# Substitutions in a nanobody against the acetolactate synthase small subunit

The target was the acetolactate synthase small subunit from Alteromonadaceae.

Target sequence: MQYQIELHLNNQPAALERVLQVVRYRQFQLEALQMQPQGQDKLTVQLKVSGQQSINILTSQLNKLYDLARLTIQHELPLQATA

Starting nanobody, numbered sequentially along the chain: DVQLVESGGGLVQAGGSLRVSCAASGRTEIILSSGWFRQAPGKEREFVAAIDRYGRSTYYADSVKGRFTISRDSAKNTVYLQMNSLKPEDTAVYYCAASNTIYKGGPKYPEDYDYWGQGTQVTVSS

Predicted complex (target, then binder):
């Protein structure tokens, strides 16, 4: 399963490193990374991740980060569940 | 890809209590925020309550604070709205909504939500 995750962070020292530590600690593979500074104190990070585990393990831990202001999740593949 | 179905609406006397439920199905892992809105006849849809997926943050409209409680059962992918001390002014169709975003301040506007249920009628008689 692949997911794209967008994070809006306060740009504190090591904010990106803390995000990446969570990804590796939870044994997700990082497939892509893009980062854009937003003014002086904000950071937008887009991650593409894959793994065998539930994505909720990762998003739960990312949500605990002090620096996180917003987390959005999108899937990479179309959903198969239709009415 | 995500379907929301409300249940538990009905008729209740003023001062009474009612619990409505919102069951999610489909790709529920992308639901990071859930909320309730309501719409009375002739009025705009208004925010009632919201909860993040992890239960840490809850948000309420001023008109329902102290009377309504939002909660989530993660094992069942179900969000509840416990409505106590009901008033005739609470009469409305209650809509469940879900978003793939979580953020500080909570998603309080209809535009913040990606998925909606069909609504369940709550009627409070005087």
């Amino acid at each position: 399963m692949q997911y794209q995750i967008e994070l809006h962070l306060n740009n504190q020292p090591a904010a990106l490193e803390r995000v990446l530590q969570v990804v590796r600690y939870r044994q997700f593979q990082l497939e892509a990374l893009q980062m854009q500074p937003q003014g002086q104190d904000k950071l937008t990070v887009q991650l593409k991740v894959s793994g065998q585990q539930s994505i909720n393990i990762l998003t739960s831990q990312l949500n605990k980060l002090y620096d996180l202001a917003r987390l959005t999740i999108q899937h990479e593949l179309p959903l198969q569940a239709t009415a | 890809d995500v379907q929301l179905v409300e249940s538990g609406g009905g008729l209740v006397q003023a001062g009474g209590s009612l619990r409505v439920s919102c069951a999610a199905s489909g790709r529920t892992e992308i639901i990071l925020s859930s909320g309730w809105f309501r719409q009375a006849p002739g009025k705009e849809r208004e925010f009632v309550a919201a909860i993040d997926r992890y239960g840490r943050s809850t948000y309420y409209a001023d008109s329902v604070k102290g009377r309504f409680t939002i909660s989530r059962d993660s094992a069942k992918n179900t969000v509840y709205l416990q409505m106590n001390s009901l008033k005739p002014e609470d009469t409305a169709v209650y809509y469940c909504a879900a978003s793939n975003t979580i953020y500080k301040g909570g998603p309080k506007y209809p535009e913040d939500y990606d998925y909606w249920g069909q609504g369940t009628q709550v009627t409070v008689s005087s």

All structures and rankings here are computed predictions of the interface, and none was tested by experiment.

## R27V, R53N, T101D and I102F

The first variant changed all three binding loops. In the starting nanobody, the initial baseline, Arg27 lay against target His75 and Leu79, and Arg53 hydrogen-bonded to target Asn56. Binder Thr101 touched target Arg70 and bonded to Thr72, while binder Ile102 met target Asn63 and paired its backbone with Leu71.

The variant ranked lower. It could not be placed reliably on the target, so no single substitution could be blamed.

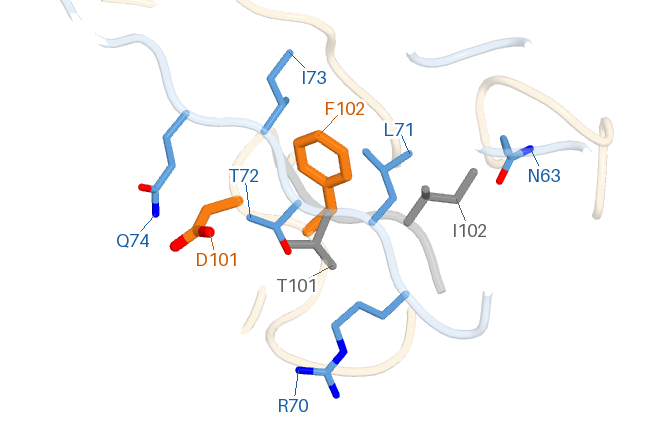
I102F and T101D laid onto the baseline pose near target Asn63, Arg70 and Thr72, with old side chains gray, new ones orange and target residues blue. Throughout, dashed lines are the polar contacts of just the one model drawn; the text goes by what most predictions agree on, which may be fewer bonds.

## R27M, E29M, R56Y and N100Y

Along with Arg27, this variant replaced binder Glu29, which bonded to target Tyr3 and touched Ile55. It also altered Arg56, close to the like charge of target Lys64, and Asn100, which hydrogen-bonded to the backbone of target Ile73.

The result was a predicted loss, with no dependable binding geometry. Any relief of charge repulsion may have been outweighed by lost polar contacts or added bulk.

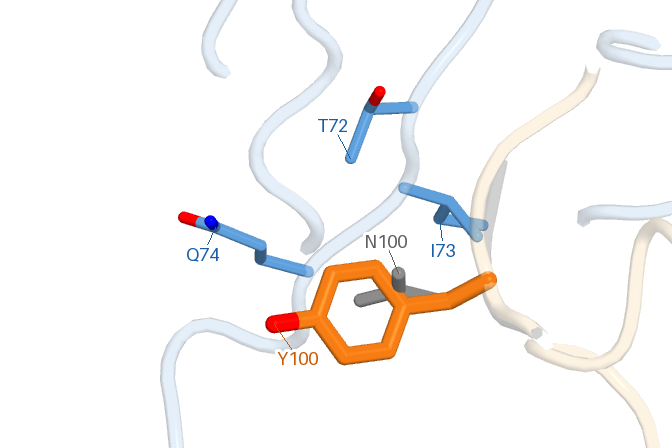
N100Y superimposed on the baseline pose beside target Thr72, Ile73 and Gln74.

## R56Q, T101N and K104R

These substitutions were chemically milder. Binder Arg56 sat near target Lys64, Thr101 bonded to target Thr72, and Lys104 paired its backbone with target Ala69.

This variant was predicted to bind worse, and its position on the target was uncertain. Threonine's branched side chain favors extended backbones, so asparagine may have suited the pairing with the target strand less well, though that change was not isolated.

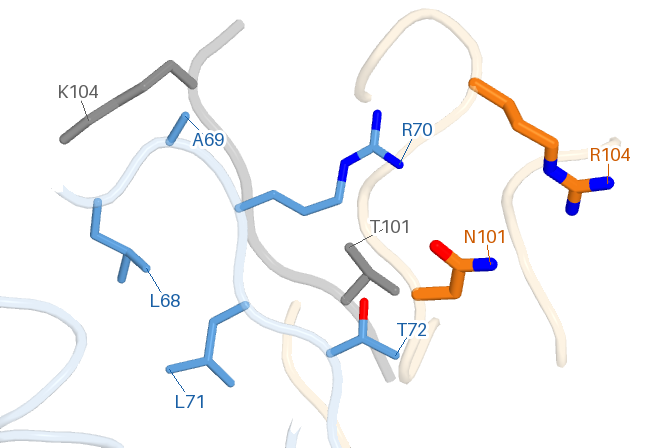
T101N and K104R overlaid on the baseline pose along target Leu68 to Thr72.

## Y103Q

Tyr103, in the nanobody's CDR3, rested against target Arg70 and was exchanged for glutamine.

The variant ranked higher and became the baseline. Gln103 kept the packing and added a hydrogen bond to Arg70, while binder Ile30 shifted from target Ile73 to His75. A flexible amide is a plausible partner for arginine, although the bond came and went in later models and may not be the whole explanation.

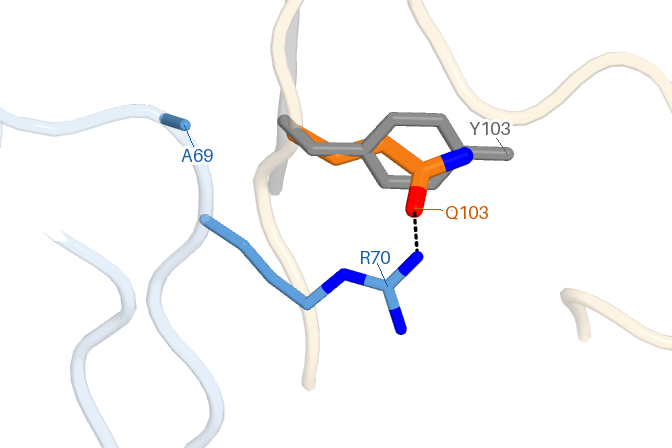
Y103Q beside target Ala69 and Arg70.

## I30L and I102F

Two binder isoleucines changed together. Ile30 in CDR1 touched target His75, and Ile102 in CDR3 lay against the target's helical Asn63 while pairing with the Leu71 backbone.

The pair gave a predicted gain and was carried forward. Leu30 spread across target Tyr3, Ile73, Gln74 and His75, and Phe102 kept the old contacts while reaching target Leu68. Elsewhere, binder Leu32 picked up target Leu71 and Arg56 bonded to target Asn63, though binder Arg53 and Asn100 each gave up some contact. Broader nonpolar packing probably helped, but the credit could not be divided.

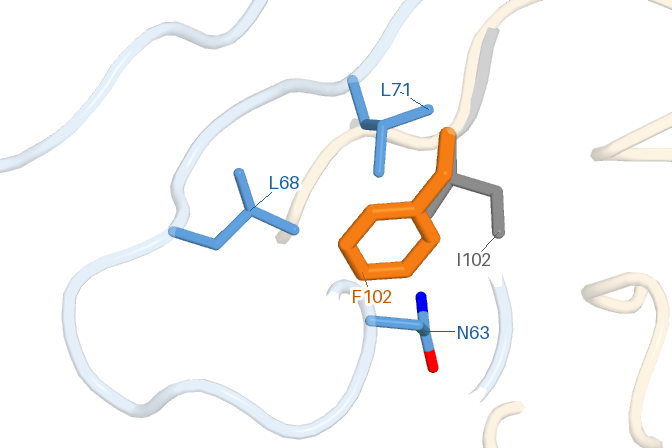
I102F among target Asn63, Leu68 and Leu71.

## L30N, L32F and N100D

Binder Leu30, Leu32 and Asn100 all converged on target Ile73. Leu30 also covered target Tyr3, Gln74 and His75, and Leu32 reached target Leu71.

Replacing them produced a large predicted loss and no credible complex. The patch around Ile73 may have tolerated poorly a smaller polar group, a bulky ring and a negative charge arriving together.

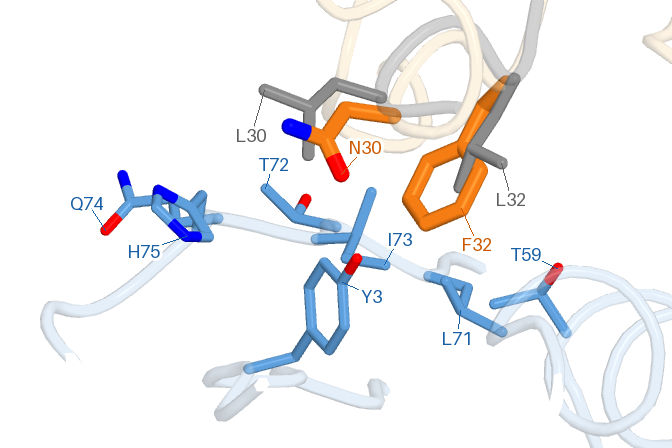
L32F and L30N laid onto the baseline pose near target Tyr3, Leu71, Ile73 and His75.

## K104R

In the baseline, binder Lys104 lay against target Leu68 and Ala69, paired with the Ala69 backbone, and bonded to the backbone of target Tyr66.

With arginine there, the ranking was essentially unchanged, and lysine stayed. Arg104 preserved the Ala69 contacts but bonded to the backbones of target Leu65 and Leu68. Both side chains can donate hydrogen bonds to carbonyl oxygens, so this looked like an even trade.

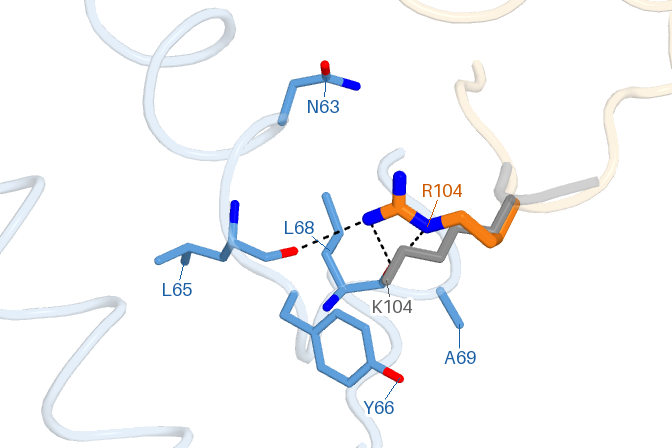
K104R beside target Leu65, Tyr66, Leu68 and Ala69.

## R56L

Arg56 in the binder's CDR2 hydrogen-bonded to target Asn63 and lay against the similarly charged target Lys64. Leucine took its place.

The substitution ranked lower. Leu56 made no lasting contact with the target, which suggested that in this baseline arginine's reach and polar contacts were worth more than the repulsion cost.

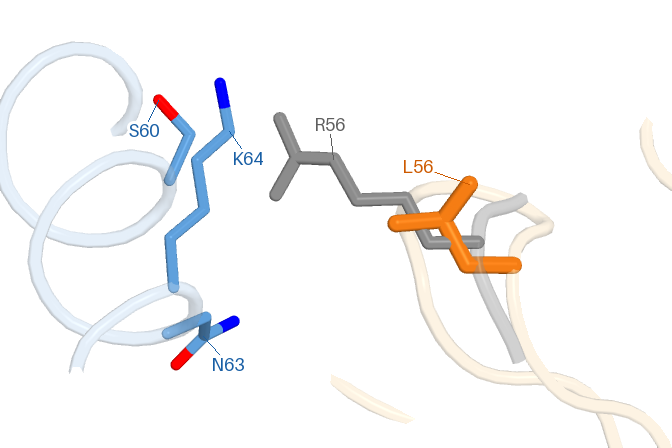
R56L near target Ser60, Asn63 and Lys64.

## Y54F and S99A

Each substitution removed a hydroxyl. Binder Tyr54 lay on the target helix, hydrogen-bonding to Thr59 and the Ser60 backbone, whereas binder Ser99 had no persistent target partner.

The variant ranked about level with the baseline and was not kept. Phe54 lost the hydrogen bonds but covered target Thr59, Ser60 and Asn63, and Ala99 remained uninvolved. The ring's packing seemed to matter more than its hydroxyl.

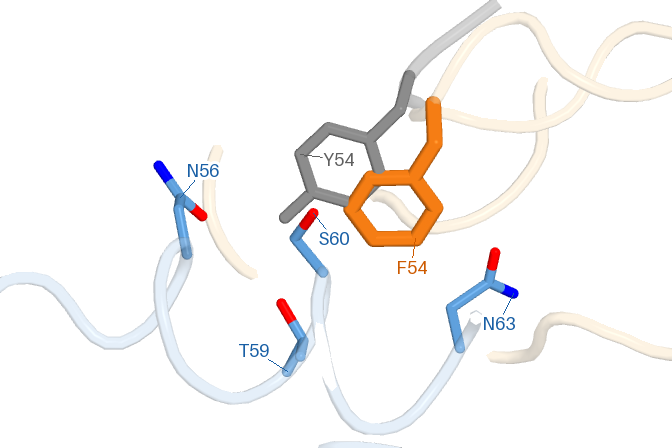
Y54F beside target Thr59, Ser60 and Asn63.

## T101E, F102Q and K104F

This variant altered the stretch of CDR3 running along the target strand. Binder Thr101 contacted target Arg70 and Thr72, Phe102 touched target Asn63 and Leu68, and Lys104 engaged target Tyr66, Leu68 and Ala69.

It was predicted to bind far worse, and no trustworthy pose emerged. Losing a strand-favoring residue, a hydrophobic contact and a cationic donor at once could have undermined the backbone pairing.

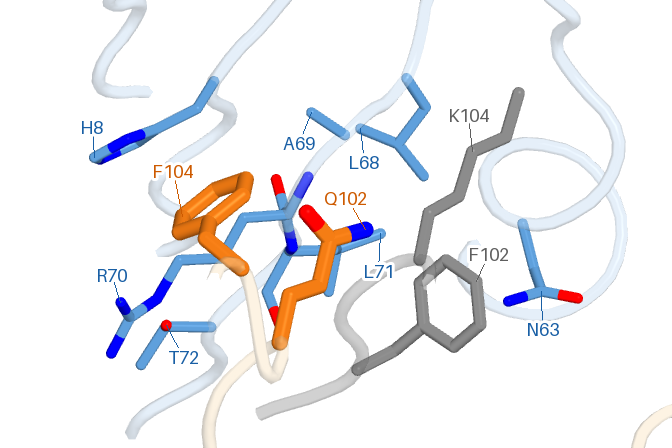
K104F and F102Q superimposed on the baseline pose near target Asn63, Leu68, Ala69 and Leu71.

## R27L, D52S and Y54M

Binder Arg27 now touched target Met1 and hydrogen-bonded to Tyr3 and His75. Binder Asp52 had no regular target contact, and Tyr54 engaged target Thr59 and Ser60.

A predicted loss followed. Leu27 retained only target His75, Met54 retained only target Ser60, and Ser52 stayed out of contact. Binder Arg53 gained contacts with target Asn56 and Thr59, but Arg56 lost its bond to target Asn63. Thinner coverage at positions 27 and 54 was a likely cause, though an effect on loop shape was also possible.

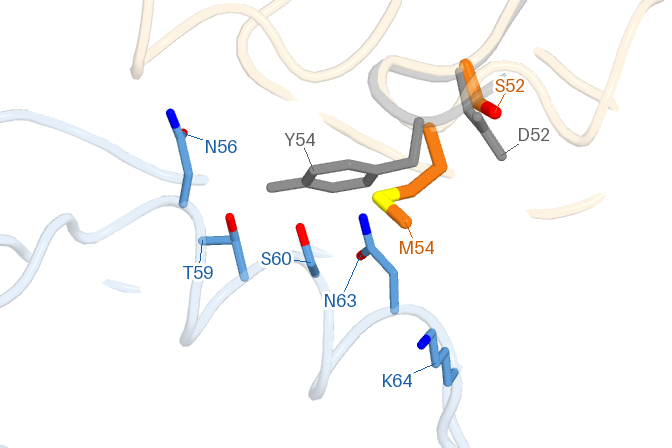
Y54M and D52S near target Asn56, Thr59, Ser60 and Asn63.

## R27F, R56M and Q103W

Three polar binder residues became hydrophobic. Arg27 had bonded to target Tyr3 and His75, Arg56 had bonded to target Asn63, and Gln103 had rested on target Arg70.

This combination ranked far lower and lacked a well-defined binding mode. Removing polar partners across all three loops may have been responsible, but there were no new contacts to check that against.

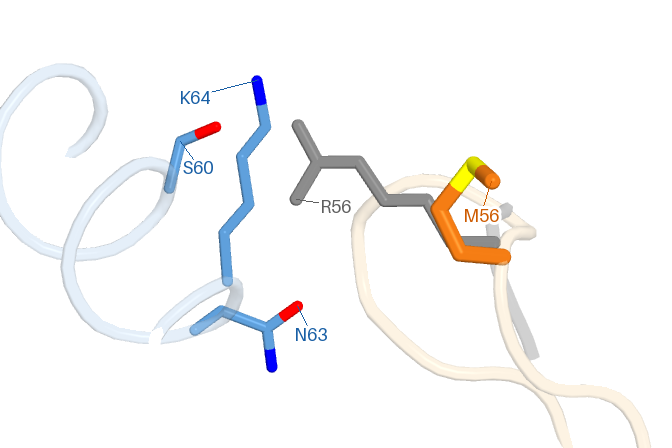
R56M overlaid on the baseline pose beside target Ser60, Asn63 and Lys64.

## Y54F, F102I, K104R and P107M

Here binder Tyr54 started on target Thr59 and Ser60, Phe102 on target Asn63 and Leu68, and Lys104 by target Tyr66, Leu68 and Ala69. Binder Pro107 made no consistent contact.

The variant was predicted to bind better, and all four substitutions entered the baseline. Phe54 stayed on the helix without hydrogen bonds, Ile102 gave up target Leu68, and Arg104 bonded to that residue's backbone. Met107 found no stable partner, and the strand pairing held.

Target Asn56 gained a bond from the binder's Glu29 backbone and packing from Arg53, while binder Leu32 left target Leu71 and Arg56 lost its bond to target Asn63. These mixed changes did not clearly explain the gain, but phenylalanine at 102 was evidently dispensable.

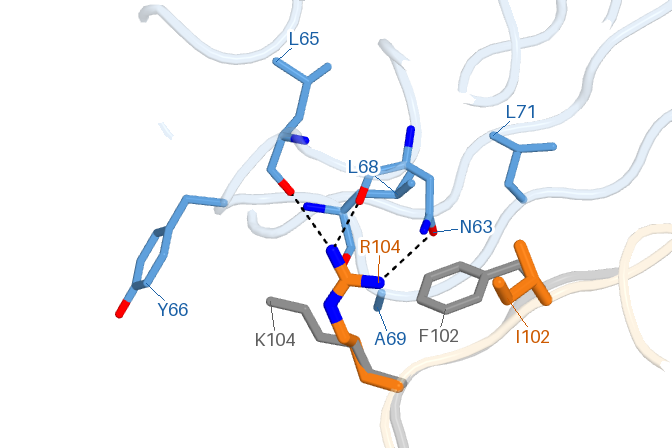
K104R and F102I near target Asn63, Leu68, Ala69 and Leu71.

## L30F and Q103W

Aromatic residues replaced binder Leu30, then against target Tyr3, Ile73 and Gln74, and binder Gln103, which touched and hydrogen-bonded to target Arg70.

The predicted loss was large. Phe30 nevertheless kept leucine's partners and added target His75, and binder Leu32 and Asn100 regained contacts with the target strand. Trp103 lay on Arg70 without the hydrogen bond, and binder Glu29 lost its backbone bond to target Asn56.

The contacts hardly explained so steep a drop. A poor fit for large rings at 103 would agree with the earlier tyrosine and tryptophan results, but Phe30 could also have contributed.

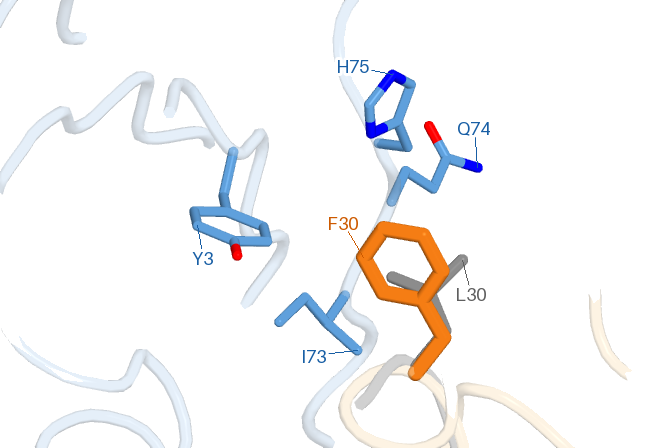
L30F among target Tyr3, Ile73, Gln74 and His75.

## R53A, G106P and E111S

Binder Arg53 touched and hydrogen-bonded to target Asn56. Gly106 and Glu111, both in CDR3, had no sustained contact with the target.

The variant ranked higher and became the baseline. None of the new residues engaged the target steadily, and the only addition was binder Arg27 touching target Met1, so contacts offered little explanation. Proline may have stiffened CDR3 in a useful shape, but its effect was not separated from the others.

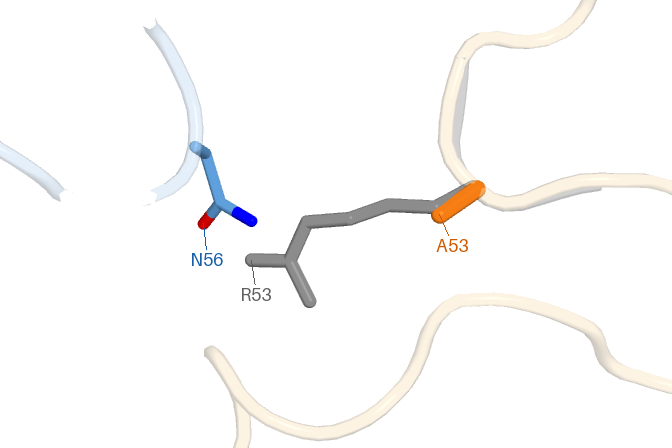
R53A beside target Asn56.

## N100R, T101Y and R104K

Binder Asn100 paired with the backbone of target Ile73, and Thr101 contacted target Arg70 and Thr72. Binder Arg104 by now bonded to target Asn63 and to the backbones of Leu65, Leu68 and Ala69.

The variant fell far lower in the ranking, with no reliable placement. Since lysine and arginine had earlier been about equivalent at 104, suspicion fell mainly on the bulky replacements at 100 and 101.

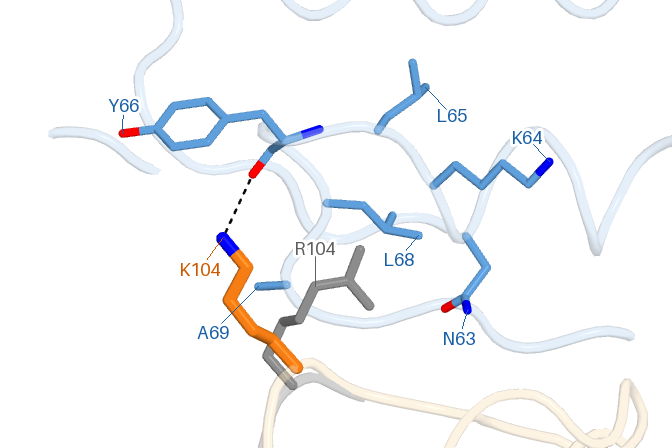
R104K laid onto the baseline pose near target Asn63, Leu65, Leu68 and Ala69.

## The resulting design and what the predictions favor

The best design carried I30L, R53A, Y54F, Y103Q, K104R, G106P, P107M and E111S. It ranked far higher than the starting nanobody, and its interface was predicted with confidence.

Final sequence: DVQLVESGGGLVQAGGSLRVSCAASGRTELILSSGWFRQAPGKEREFVAAIDAFGRSTYYADSVKGRFTISRDSAKNTVYLQMNSLKPEDTAVYYCAASNTIQRGPMKYPSDYDYWGQGTQVTVSS

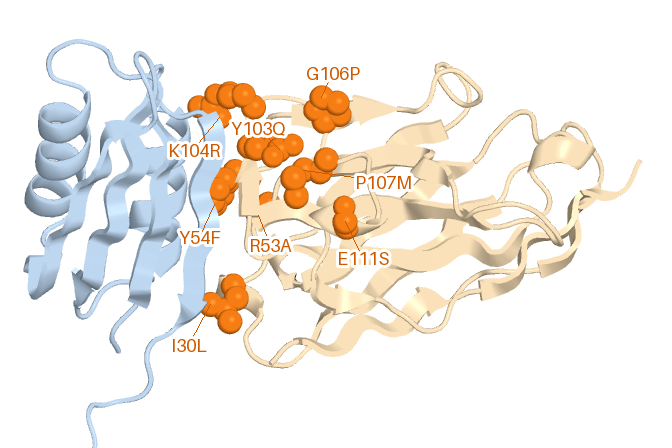
The whole final complex, with the target pale blue, the binder pale orange and side chains that differ from the start as orange spheres.

The predictions favor a binder whose CDR3 pairs with the target strand, joining the backbones of binder positions 100, 102 and 104 to target Ile73, Leu71 and Ala69. That stretch did best with compact Asn100 and Thr101, a hydrophobic isoleucine or phenylalanine at 102, glutamine at 103 against target Arg70, and arginine or lysine at 104 reaching the target loop's backbone.

Around that core, they favor leucines at binder positions 30 and 32 over target Ile73, and an aromatic ring at 54 on target Thr59 and Ser60. Binder Arg27 and Glu29 remained beside target His75 and Tyr3, though neither was varied alone.

The models argue against tryptophan at 103, leucine at 56, and disturbing Asn100 or Thr101. Every variant that changed either of those last two ranked lower, although always in company with other substitutions.